The target is a putative glycosyl transferase from Enterobacteriaceae.

Target sequence: MPSKLTNILAVGGNAVITAEAHTELGQLCETFPGIAVCVEPESVEALVAGIRQALLLPKHNTVAREYAERTLDKENVLRQFINDIRG

Starting binder, a 90-residue minibinder: SLRRIIRKTARFIIRQLAEEGDPALDPFMREARRIARLVRHEPAQPVWRILLRLLRQITRHFKEHAHESISNLVMFKFFRNLLRELEAMN

Modelled complex:
Amino acid sequence: MPSKLTNILAVGGNAVITAEAHTELGQLCETFPGIAVCVEPESVEALVAGIRQALLLPKHNTVAREYAERTLDKENVLRQFINDIRG
Amino acid sequence: SLRRIIRKTARFIIRQLAEEGDPALDPFMREARRIARLVRHEPAQPVWRILLRLLRQITRHFKEHAHESISNLVMFKFFRNLLRELEAMN
């Protein structure tokens, strides 16, 4: 997960994501609708519509925030554990 | 020591799985407790291999269920990364 995307999601932003369905990011979009505004790649019309949609959505995307917060928490928990067992 | 790492990892796995509150995870927690007992008296290297096998089973479980919830997806990534970190240790 790209760092900029994670930061947008963590503040409850409505990110616009372009990703092919077979990628990890595309799978995230398909599995959890509402996490971001997900548009097909290589289409200017889809991108413009997606940006317009994101600007009109409520400012606090709770699905995006939940995903990002849980992801960051577990990354921190793992880092602390690995540091502990290494020394 | 490897014994200390095995003990700490088994306890960590139990804590993380218990936080999910899902009865389907009980067999994994039972196996982690068994591993913590084994490492007291058995050679550490075979027990380490058993622990890594358990982690692969846990990771597979969350991978198969990742589509069901954000929590399962996050836990899949968490255990995948834990497994990768432990496999990289010499």
């Amino acid at each position: 997960m790209p760092s900029k995307l994670t930061n947008i999601l963590a503040v409850g932003g409505n990110a616009v994501i372009t990703a092919e369905a077979h990628t990890e990011l595309g799978q995230l979009c398909e599995t959890f609708p509402g996490i971001a505004v997900c548009v097909e790649p290589e289409s200017v019309e889809a991108l413009v519509a997606g940006i317009r949609q994101a600007l009109l959505l409520p400012k606090h995307n709770t699905v995006a925030r939940e995903y990002a917060e849980r992801t960051l928490d577990k990354e921190n928990v793992l880092r602390q554990f690995i540091n502990d067992i290494r020394g | 020591s490897l014994r200390r790492i095995i003990r700490k990892t088994a306890r960590f796995i139990i804590r993380q799985l218990a936080e999910e509150g899902d009865p389907a995870l009980d067999p994994f927690m039972r196996e982690a407790r068994r591993i913590a007992r084994l490492v007291r008296h058995e050679p550490a290297q075979p027990v380490w291999r058993i622990l890594l096998r358990l982690l692969r089973q846990i990771t597979r479980h969350f991978k198969e269920h990742a589509h069901e919830s954000i929590s399962n997806l996050v836990m899949f990534k968490f255990f995948r990364n834990l497994l990768r970190e432990l496999e990289a240790m010499n």

All structures here, and the effect of every mutation, are computational predictions rather than measurements.

## Mutant 1

The binder's first mutations are Val74→Tyr/Phe78→Glu, both on helix 4. Val74 sits against target Tyr67, Arg70 and Lys74, while Phe78 covers target Lys74, Val77 and Leu78.

The pair is predicted to be very harmful, so the starting sequence remains the working design. The tyrosine hydrogen-bonds to target Tyr67 and reaches Met1 and Thr71, leaving Arg70 and Lys74, and the glutamate keeps only target Leu78. Binder Thr9 and Leu73 lose contacts too. A large ring may not fit in place of valine, or a carboxylate may suit this greasy patch poorly, but the two effects cannot be separated.

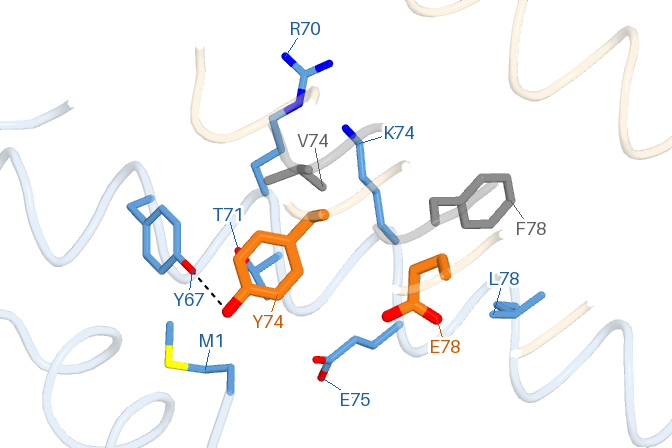
Val74→Tyr/Phe78→Glu near target Tyr67, Arg70, Lys74 and Leu78, with old side chains gray, new ones orange and target residues blue. Dashes in these pictures mark polar contacts in a single prediction; the text follows the consensus of the predictions, so the two can differ.

## Mutant 2

Next comes Arg4→Lys/His67→Thr. Binder Arg4, on helix 1, hydrogen-bonds to the backbone of target Ile85, and His67, on helix 3, grazes target Thr31 and Phe32.

This mutant ranks about level with the working design and is not kept. The lysine finds no lasting partner, while the threonine settles against target Thr31. Either both effects are minor or they cancel.

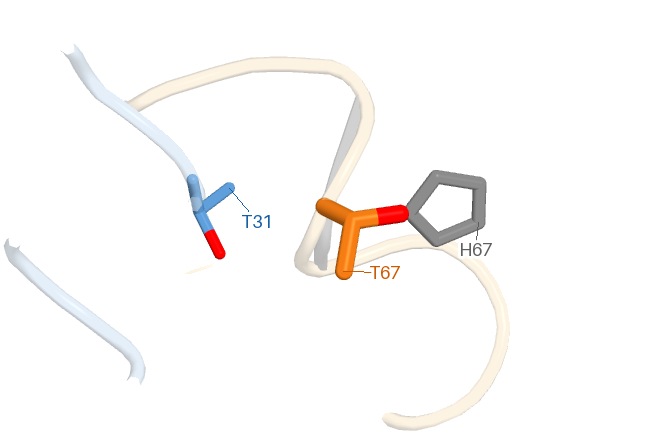
His67→Thr beside target Thr31.

## Mutant 3

Ser69→Asn/Leu73→Tyr changes a binder loop residue that brushes target Phe32 and a helix 4 residue that rests on target Phe32 and Tyr67.

The mutant is predicted to bind better and becomes the working design. Binder Asn69 is as peripheral as the serine, but Tyr73 keeps both of the leucine's partners and adds target Leu28. Wider coverage of this hydrophobic patch by the ring is the likelier explanation, although neither mutation is tested alone.

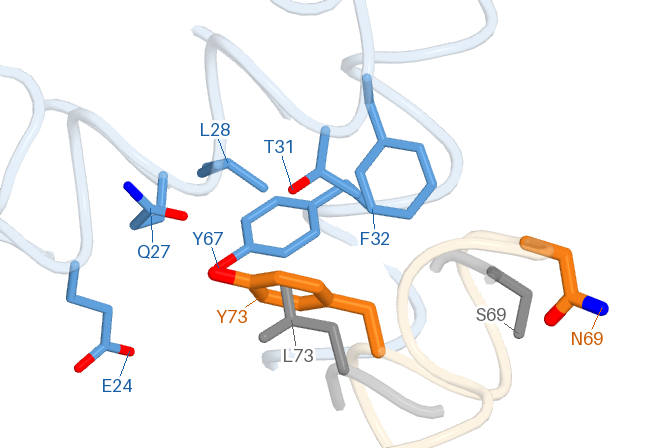
Ser69→Asn/Leu73→Tyr with target Leu28, Thr31, Phe32 and Tyr67.

## Mutant 4

Glu19→Ile/Ser71→Asn/Glu85→Lys alters three polar binder residues. Glu19, on helix 1, forms a salt bridge with target Lys74. On helix 4, Ser71 hydrogen-bonds to target Arg70, and Glu85 lies against target Ile82 while pairing with Arg86.

Together they are predicted to be harmless but bring no gain, so the working design stands. Both salt bridges disappear, while the asparagine preserves the bond to target Arg70 and the lysine still touches target Ile82. Neither bridge seems essential here, perhaps because water competes well for charged groups at a protein surface.

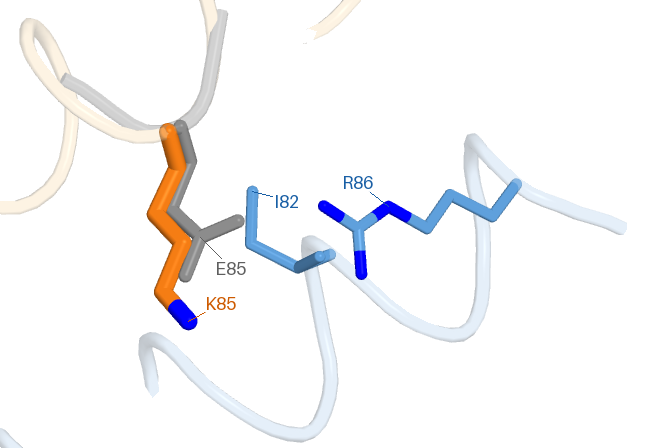
Glu85→Lys next to target Ile82 and Arg86.

## Mutant 5

In His67→Leu/Phe78→Trp, the binder histidine being replaced skims target Thr31 and Phe32, and the phenylalanine lies across target Lys74, Val77 and Leu78.

The result ranks lower and is dropped. The leucine meets target Thr31, and the tryptophan hydrogen-bonds to the backbone of target Lys74 but loses Val77. Nearby polar contacts rearrange, with binder Lys77 giving up its bond to target Tyr67. The bulkier indole may disturb its neighbours, though the leucine could share the blame.

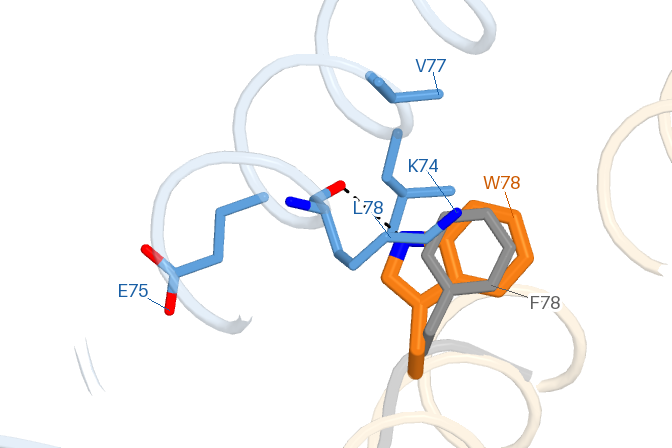
Phe78→Trp among target Lys74, Glu75, Val77 and Leu78.

## Mutant 6

Ile70→Val/Met89→Ile makes two hydrophobic swaps. Binder Ile70, on helix 4, contacts target Phe32, Val63, Glu66 and Tyr67, and Met89, in the binder's tail, touches target Ile85.

Predicted binding hardly changes, and neither mutation is carried forward. The valine no longer reaches target Val63 but holds the other partners, and the new isoleucine stays on target Ile85. Most of the nonpolar contact survives, which probably explains the tolerance.

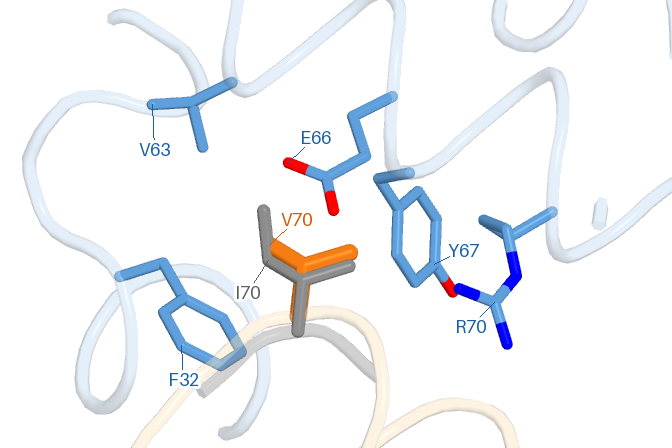
Ile70→Val against target Phe32, Val63, Glu66 and Tyr67.

## Mutant 7

Lys77→Glu/Phe78→Lys changes neighbours on binder helix 4. Lys77 hydrogen-bonds to target Tyr67, and Phe78 rests on target Lys74, Val77 and Leu78.

This combination is predicted to be helpful and becomes the working design. Binder Glu77 keeps the hydrogen bond, lies against target Tyr67 and gains a salt bridge with target Lys74, which parts from binder Gln16, Glu19 and Met75. The new lysine still contacts target Lys74 and Leu78, presumably through its long hydrocarbon stem. An acid near target Lys74 plausibly helps, although the credit cannot be divided. Evidently binder position 78 can do without a ring in this setting.

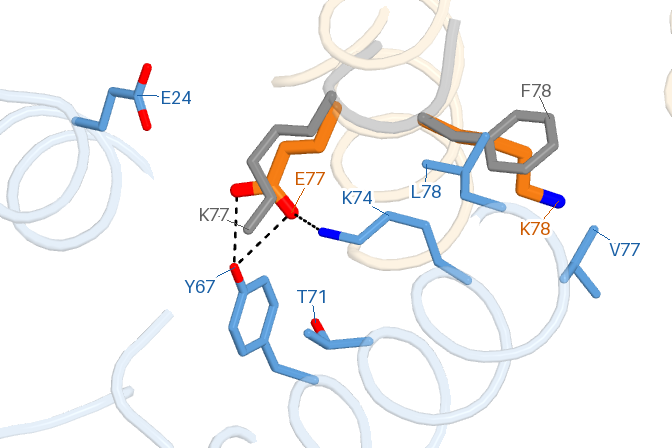
Lys77→Glu/Phe78→Lys with target Tyr67, Lys74, Val77 and Leu78.

## Mutant 8

The next pair is Tyr73→Glu/Glu77→Asn. Binder Tyr73 now covers target Leu28, Thr31, Phe32 and Tyr67 and hydrogen-bonds to the Leu28 backbone. Binder Glu77 engages target Tyr67 and Lys74.

The mutant ranks far lower and is discarded. The binder can no longer be placed reliably on the target, so there are no new contacts to interpret. A reasonable guess is that putting a charge on the hydrophobic patch while removing a neighbouring salt bridge undermines this whole region.

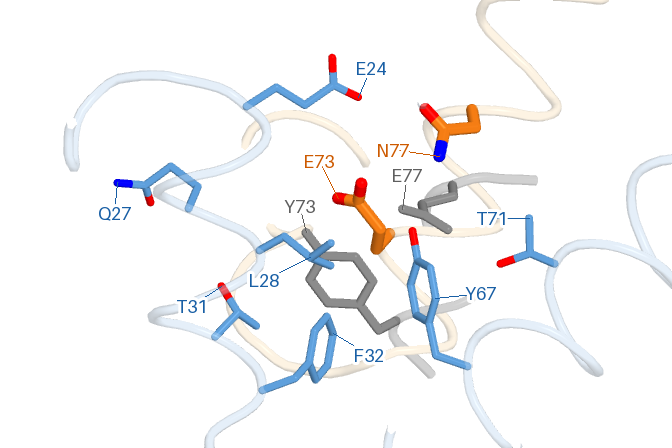
Tyr73→Glu/Glu77→Asn with target Leu28, Thr31, Phe32 and Tyr67.

## Mutant 9

Lys8→Ser/Ser71→Ala/Asn81→Asp involves two binder helices. Lys8, on helix 1, pairs with target Asp84 and touches Ile85. On helix 4, Ser71 hydrogen-bonds to target Arg70, and Asn81 only just reaches target Lys74 and Leu78.

It ranks higher, and all three mutations enter the working design. Binder Asp81 takes over the salt bridge to target Lys74 from Glu77. The alanine leans on target Arg70 without a hydrogen bond, and the new serine gives up the bridge to target Asp84. A second acid near target Lys74 is the most visible candidate for the gain, but alanine's preference for helices could also contribute.

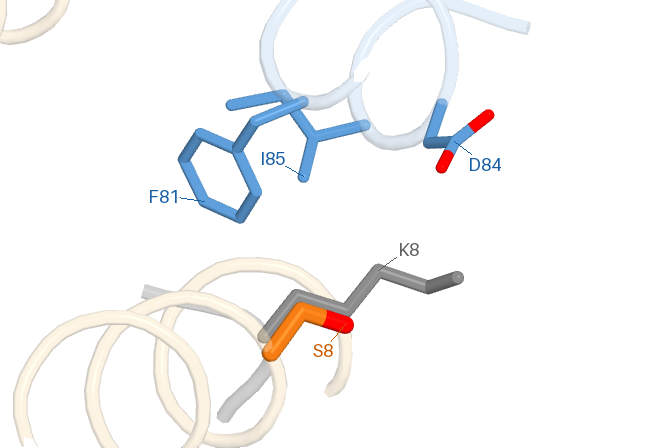
Lys8→Ser near target Phe81, Asp84 and Ile85.

## Mutant 10

Phe12→Val/Asn69→Met replaces a ring on binder helix 1 that spans target Val77, Leu78 and Phe81, along with the loop residue at the edge of target Phe32.

This one is predicted to bind much worse and is rejected. The valine reaches only target Phe81, the methionine remains marginal, and binder Asp81 ends up near the like charge of target Glu24. Lost hydrophobic coverage at binder position 12 is the likeliest cause, since valine is too short to fill the space of a phenyl ring.

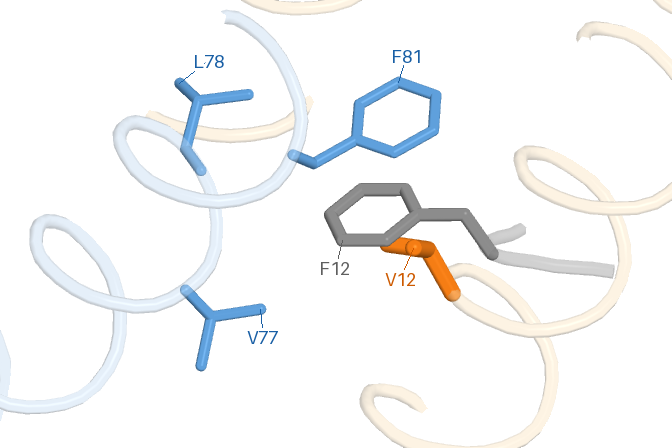
Phe12→Val facing target Val77, Leu78 and Phe81.

## Mutant 11

Glu85→Gln/Met89→Glu sits at the binder's C-terminal end. Glu85 touches target Ile82 and pairs with Arg86, while binder Met89 lies along target Ile85 and Arg86.

The ranking falls steeply, leaving the working design as it is. Binder Glu89 picks up a salt bridge to target Arg86, but Gln85 makes almost no contact. The whole binder shifts, and its Arg4 and Thr9 lose interactions. Because mutant 4 tolerates losing the original bridge, the damage more likely comes from lost nonpolar contact with target Ile82 and Ile85.

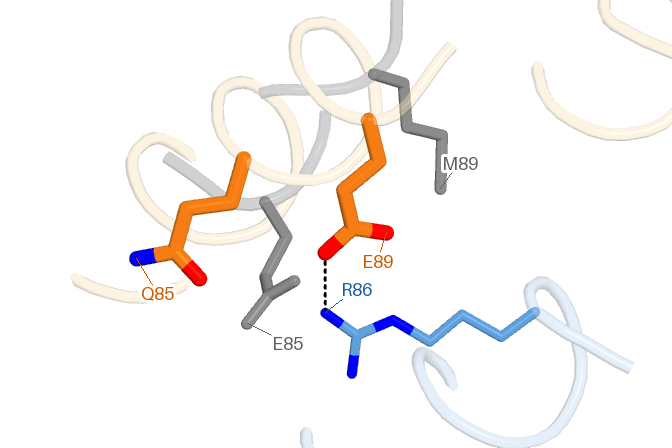
Glu85→Gln/Met89→Glu beside target Arg86, with the old binder laid onto the new pose.

## Mutant 12

Asn69→Ile/Met89→Ile changes two binder loop residues, the first lightly touching target Phe32 and the second resting on target Ile85 and Arg86.

The pair is predicted to be harmful and is set aside. Binder Ile69 stays peripheral, and Ile89 holds target Ile85 but misses Arg86. Met89→Ile also appears in the neutral mutant 6, where the methionine has no Arg86 contact to lose. Its reach may matter more now, or isoleucine may suit the loop at 69 poorly.

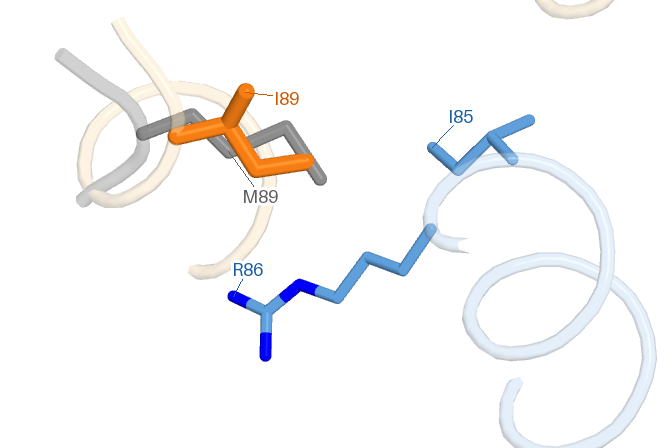
Met89→Ile alongside target Ile85 and Arg86.

## Mutant 13

Here the mutations are Phe12→Met/Ile70→Gly/Tyr73→Lys. Binder Phe12 contacts target Val77, Leu78 and Phe81, while binder Ile70 and Tyr73 share the surface around target Phe32 and Tyr67.

Binding is predicted to be far worse, and the working design is retained. No trustworthy bound arrangement emerges. Glycine removes a side chain and tends to weaken helices, and lysine brings charge to a nonpolar surface, so several penalties probably add up.

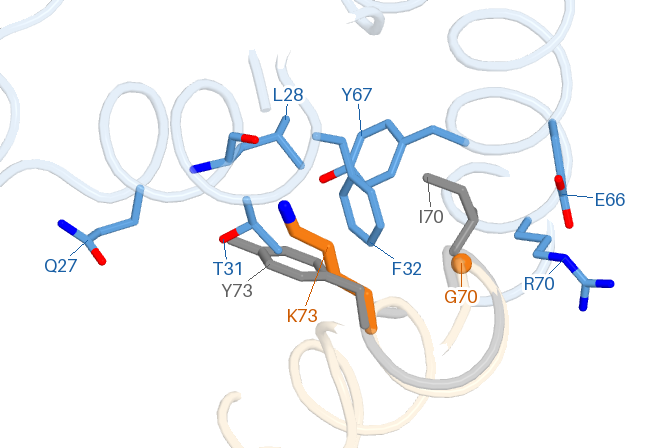
Ile70→Gly/Tyr73→Lys laid onto the earlier design's pose, near target Leu28, Phe32, Glu66 and Tyr67.

## Mutant 14

Asn69→Ser/Glu77→Asn restores the binder's original loop residue at the fringe of target Phe32 and replaces the glutamate that lies against target Tyr67 and hydrogen-bonds to it.

This mutant ranks lower and goes no further. The serine remains marginal, and the new asparagine only brushes target Glu24, Tyr67 and Lys74. Binder Tyr73 also loses its bond to the target Leu28 backbone, and binder Arg84 its salt bridge with target Glu24. The shorter, neutral side chain at 77 may fail to support this network.

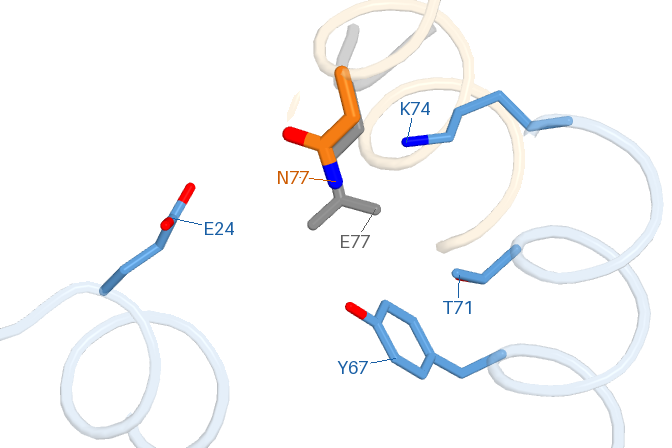
Glu77→Asn with target Glu24, Tyr67, Thr71 and Lys74.

## Mutant 15

Arg4→Lys/Ser8→Phe returns to binder helix 1. Arg4 hydrogen-bonds to the backbone of target Asp84 and Ile85, and Ser8 has only glancing contact with target Phe81 and Ile85.

The changes are predicted to be neutral and are not adopted. The lysine keeps only the bond to target Asp84, while the phenylalanine lies over target Asp84 and Ile85. This edge seems permissive, and extra contact here need not improve the ranking.

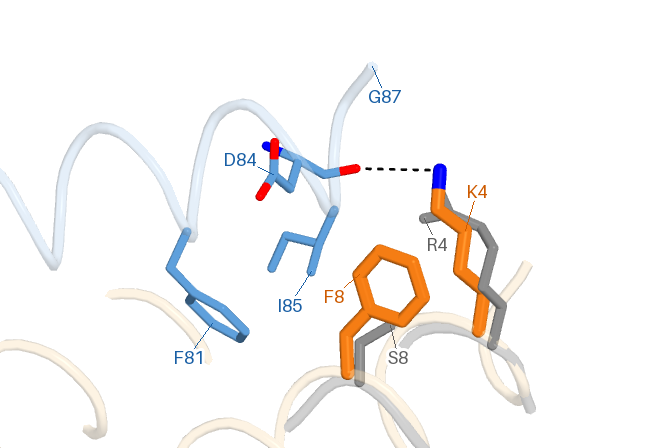
Arg4→Lys/Ser8→Phe near target Phe81, Asp84 and Ile85.

## Mutant 16

Ile70→Asn/Glu77→Met/Glu85→Leu runs along binder helix 4. Ile70 sits among target Phe32, Val63, Glu66 and Tyr67. Binder Glu77 bonds to target Tyr67, and Glu85 meets target Ile82 and Arg86.

The set is predicted to be severely harmful and is abandoned. The binder's placement becomes too uncertain to read contacts from. Making a hydrophobic position polar while removing two polar interactions plausibly mismatches the surfaces, but no single mutation can be blamed.

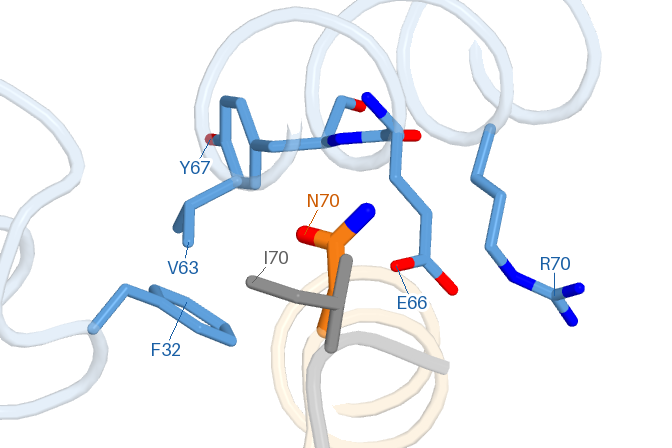
Ile70→Asn with target Phe32, Val63, Glu66 and Tyr67.

## Mutant 17

Ala66→Leu/Glu77→Leu introduces two leucines. Binder Ala66, on helix 3, grazes target Thr31 and Phe32, and Glu77 holds its hydrogen bond to target Tyr67.

The mutant is predicted to bind worse, so the working design stays. Neither leucine makes firm contact. As in mutant 14, binder Tyr73 loses its bond to target Leu28, and binder Arg84 its bridge to target Glu24. Seeing the same losses with different accompanying mutations points to Glu77 as a support for both.

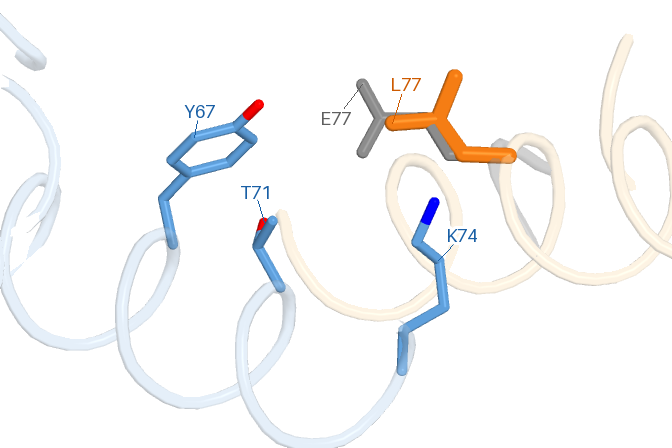
Glu77→Leu beside target Tyr67, Thr71 and Lys74.

## The resulting design

The best design overall is mutant 9, which ranks far higher than the start and has a confidently predicted interface. It carries Lys8→Ser/Ser69→Asn/Ser71→Ala/Leu73→Tyr/Lys77→Glu/Phe78→Lys/Asn81→Asp.

Final sequence: SLRRIIRSTARFIIRQLAEEGDPALDPFMREARRIARLVRHEPAQPVWRILLRLLRQITRHFKEHAHENIANYVMFEKFRDLLRELEAMN

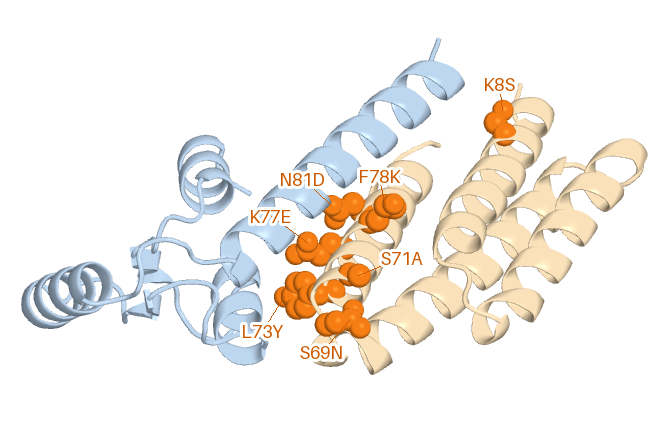
The whole final complex, with the target pale blue, the binder pale orange and side chains that differ from the start as orange spheres.

## What this target wants

Every mutant combines mutations, so preferences at single positions are inferences. The predictions favor hydrophobic contact in three places. Binder Ile70 and Tyr73 cover the patch around target Phe32 and Tyr67, with valine tolerated at 70 and the tyrosine also bonding to the target Leu28 backbone. Binder Phe12, supported by Thr9 and Leu82, covers target Val77, Leu78 and Phe81. Long side chains at binder 85 and 89 lie against target Ile82 and Ile85.

Around these patches, the favored design uses Glu77 to hydrogen-bond to target Tyr67, Asp81 to pair with target Lys74, and Arg80 and Arg84 to pair with target Glu24, although the two arginines are never varied. Binder positions 4, 8, 19 and 71 look forgiving, and 78 accepts lysine alongside Glu77.

The predictions argue against a small residue at binder 12, glycine or asparagine at 70, a charge at 73, and neutral replacements for Glu77. They also suggest caution with extra bulk at 74, with tryptophan or glutamate at 78, and with trading the nonpolar contact at 89 for a salt bridge.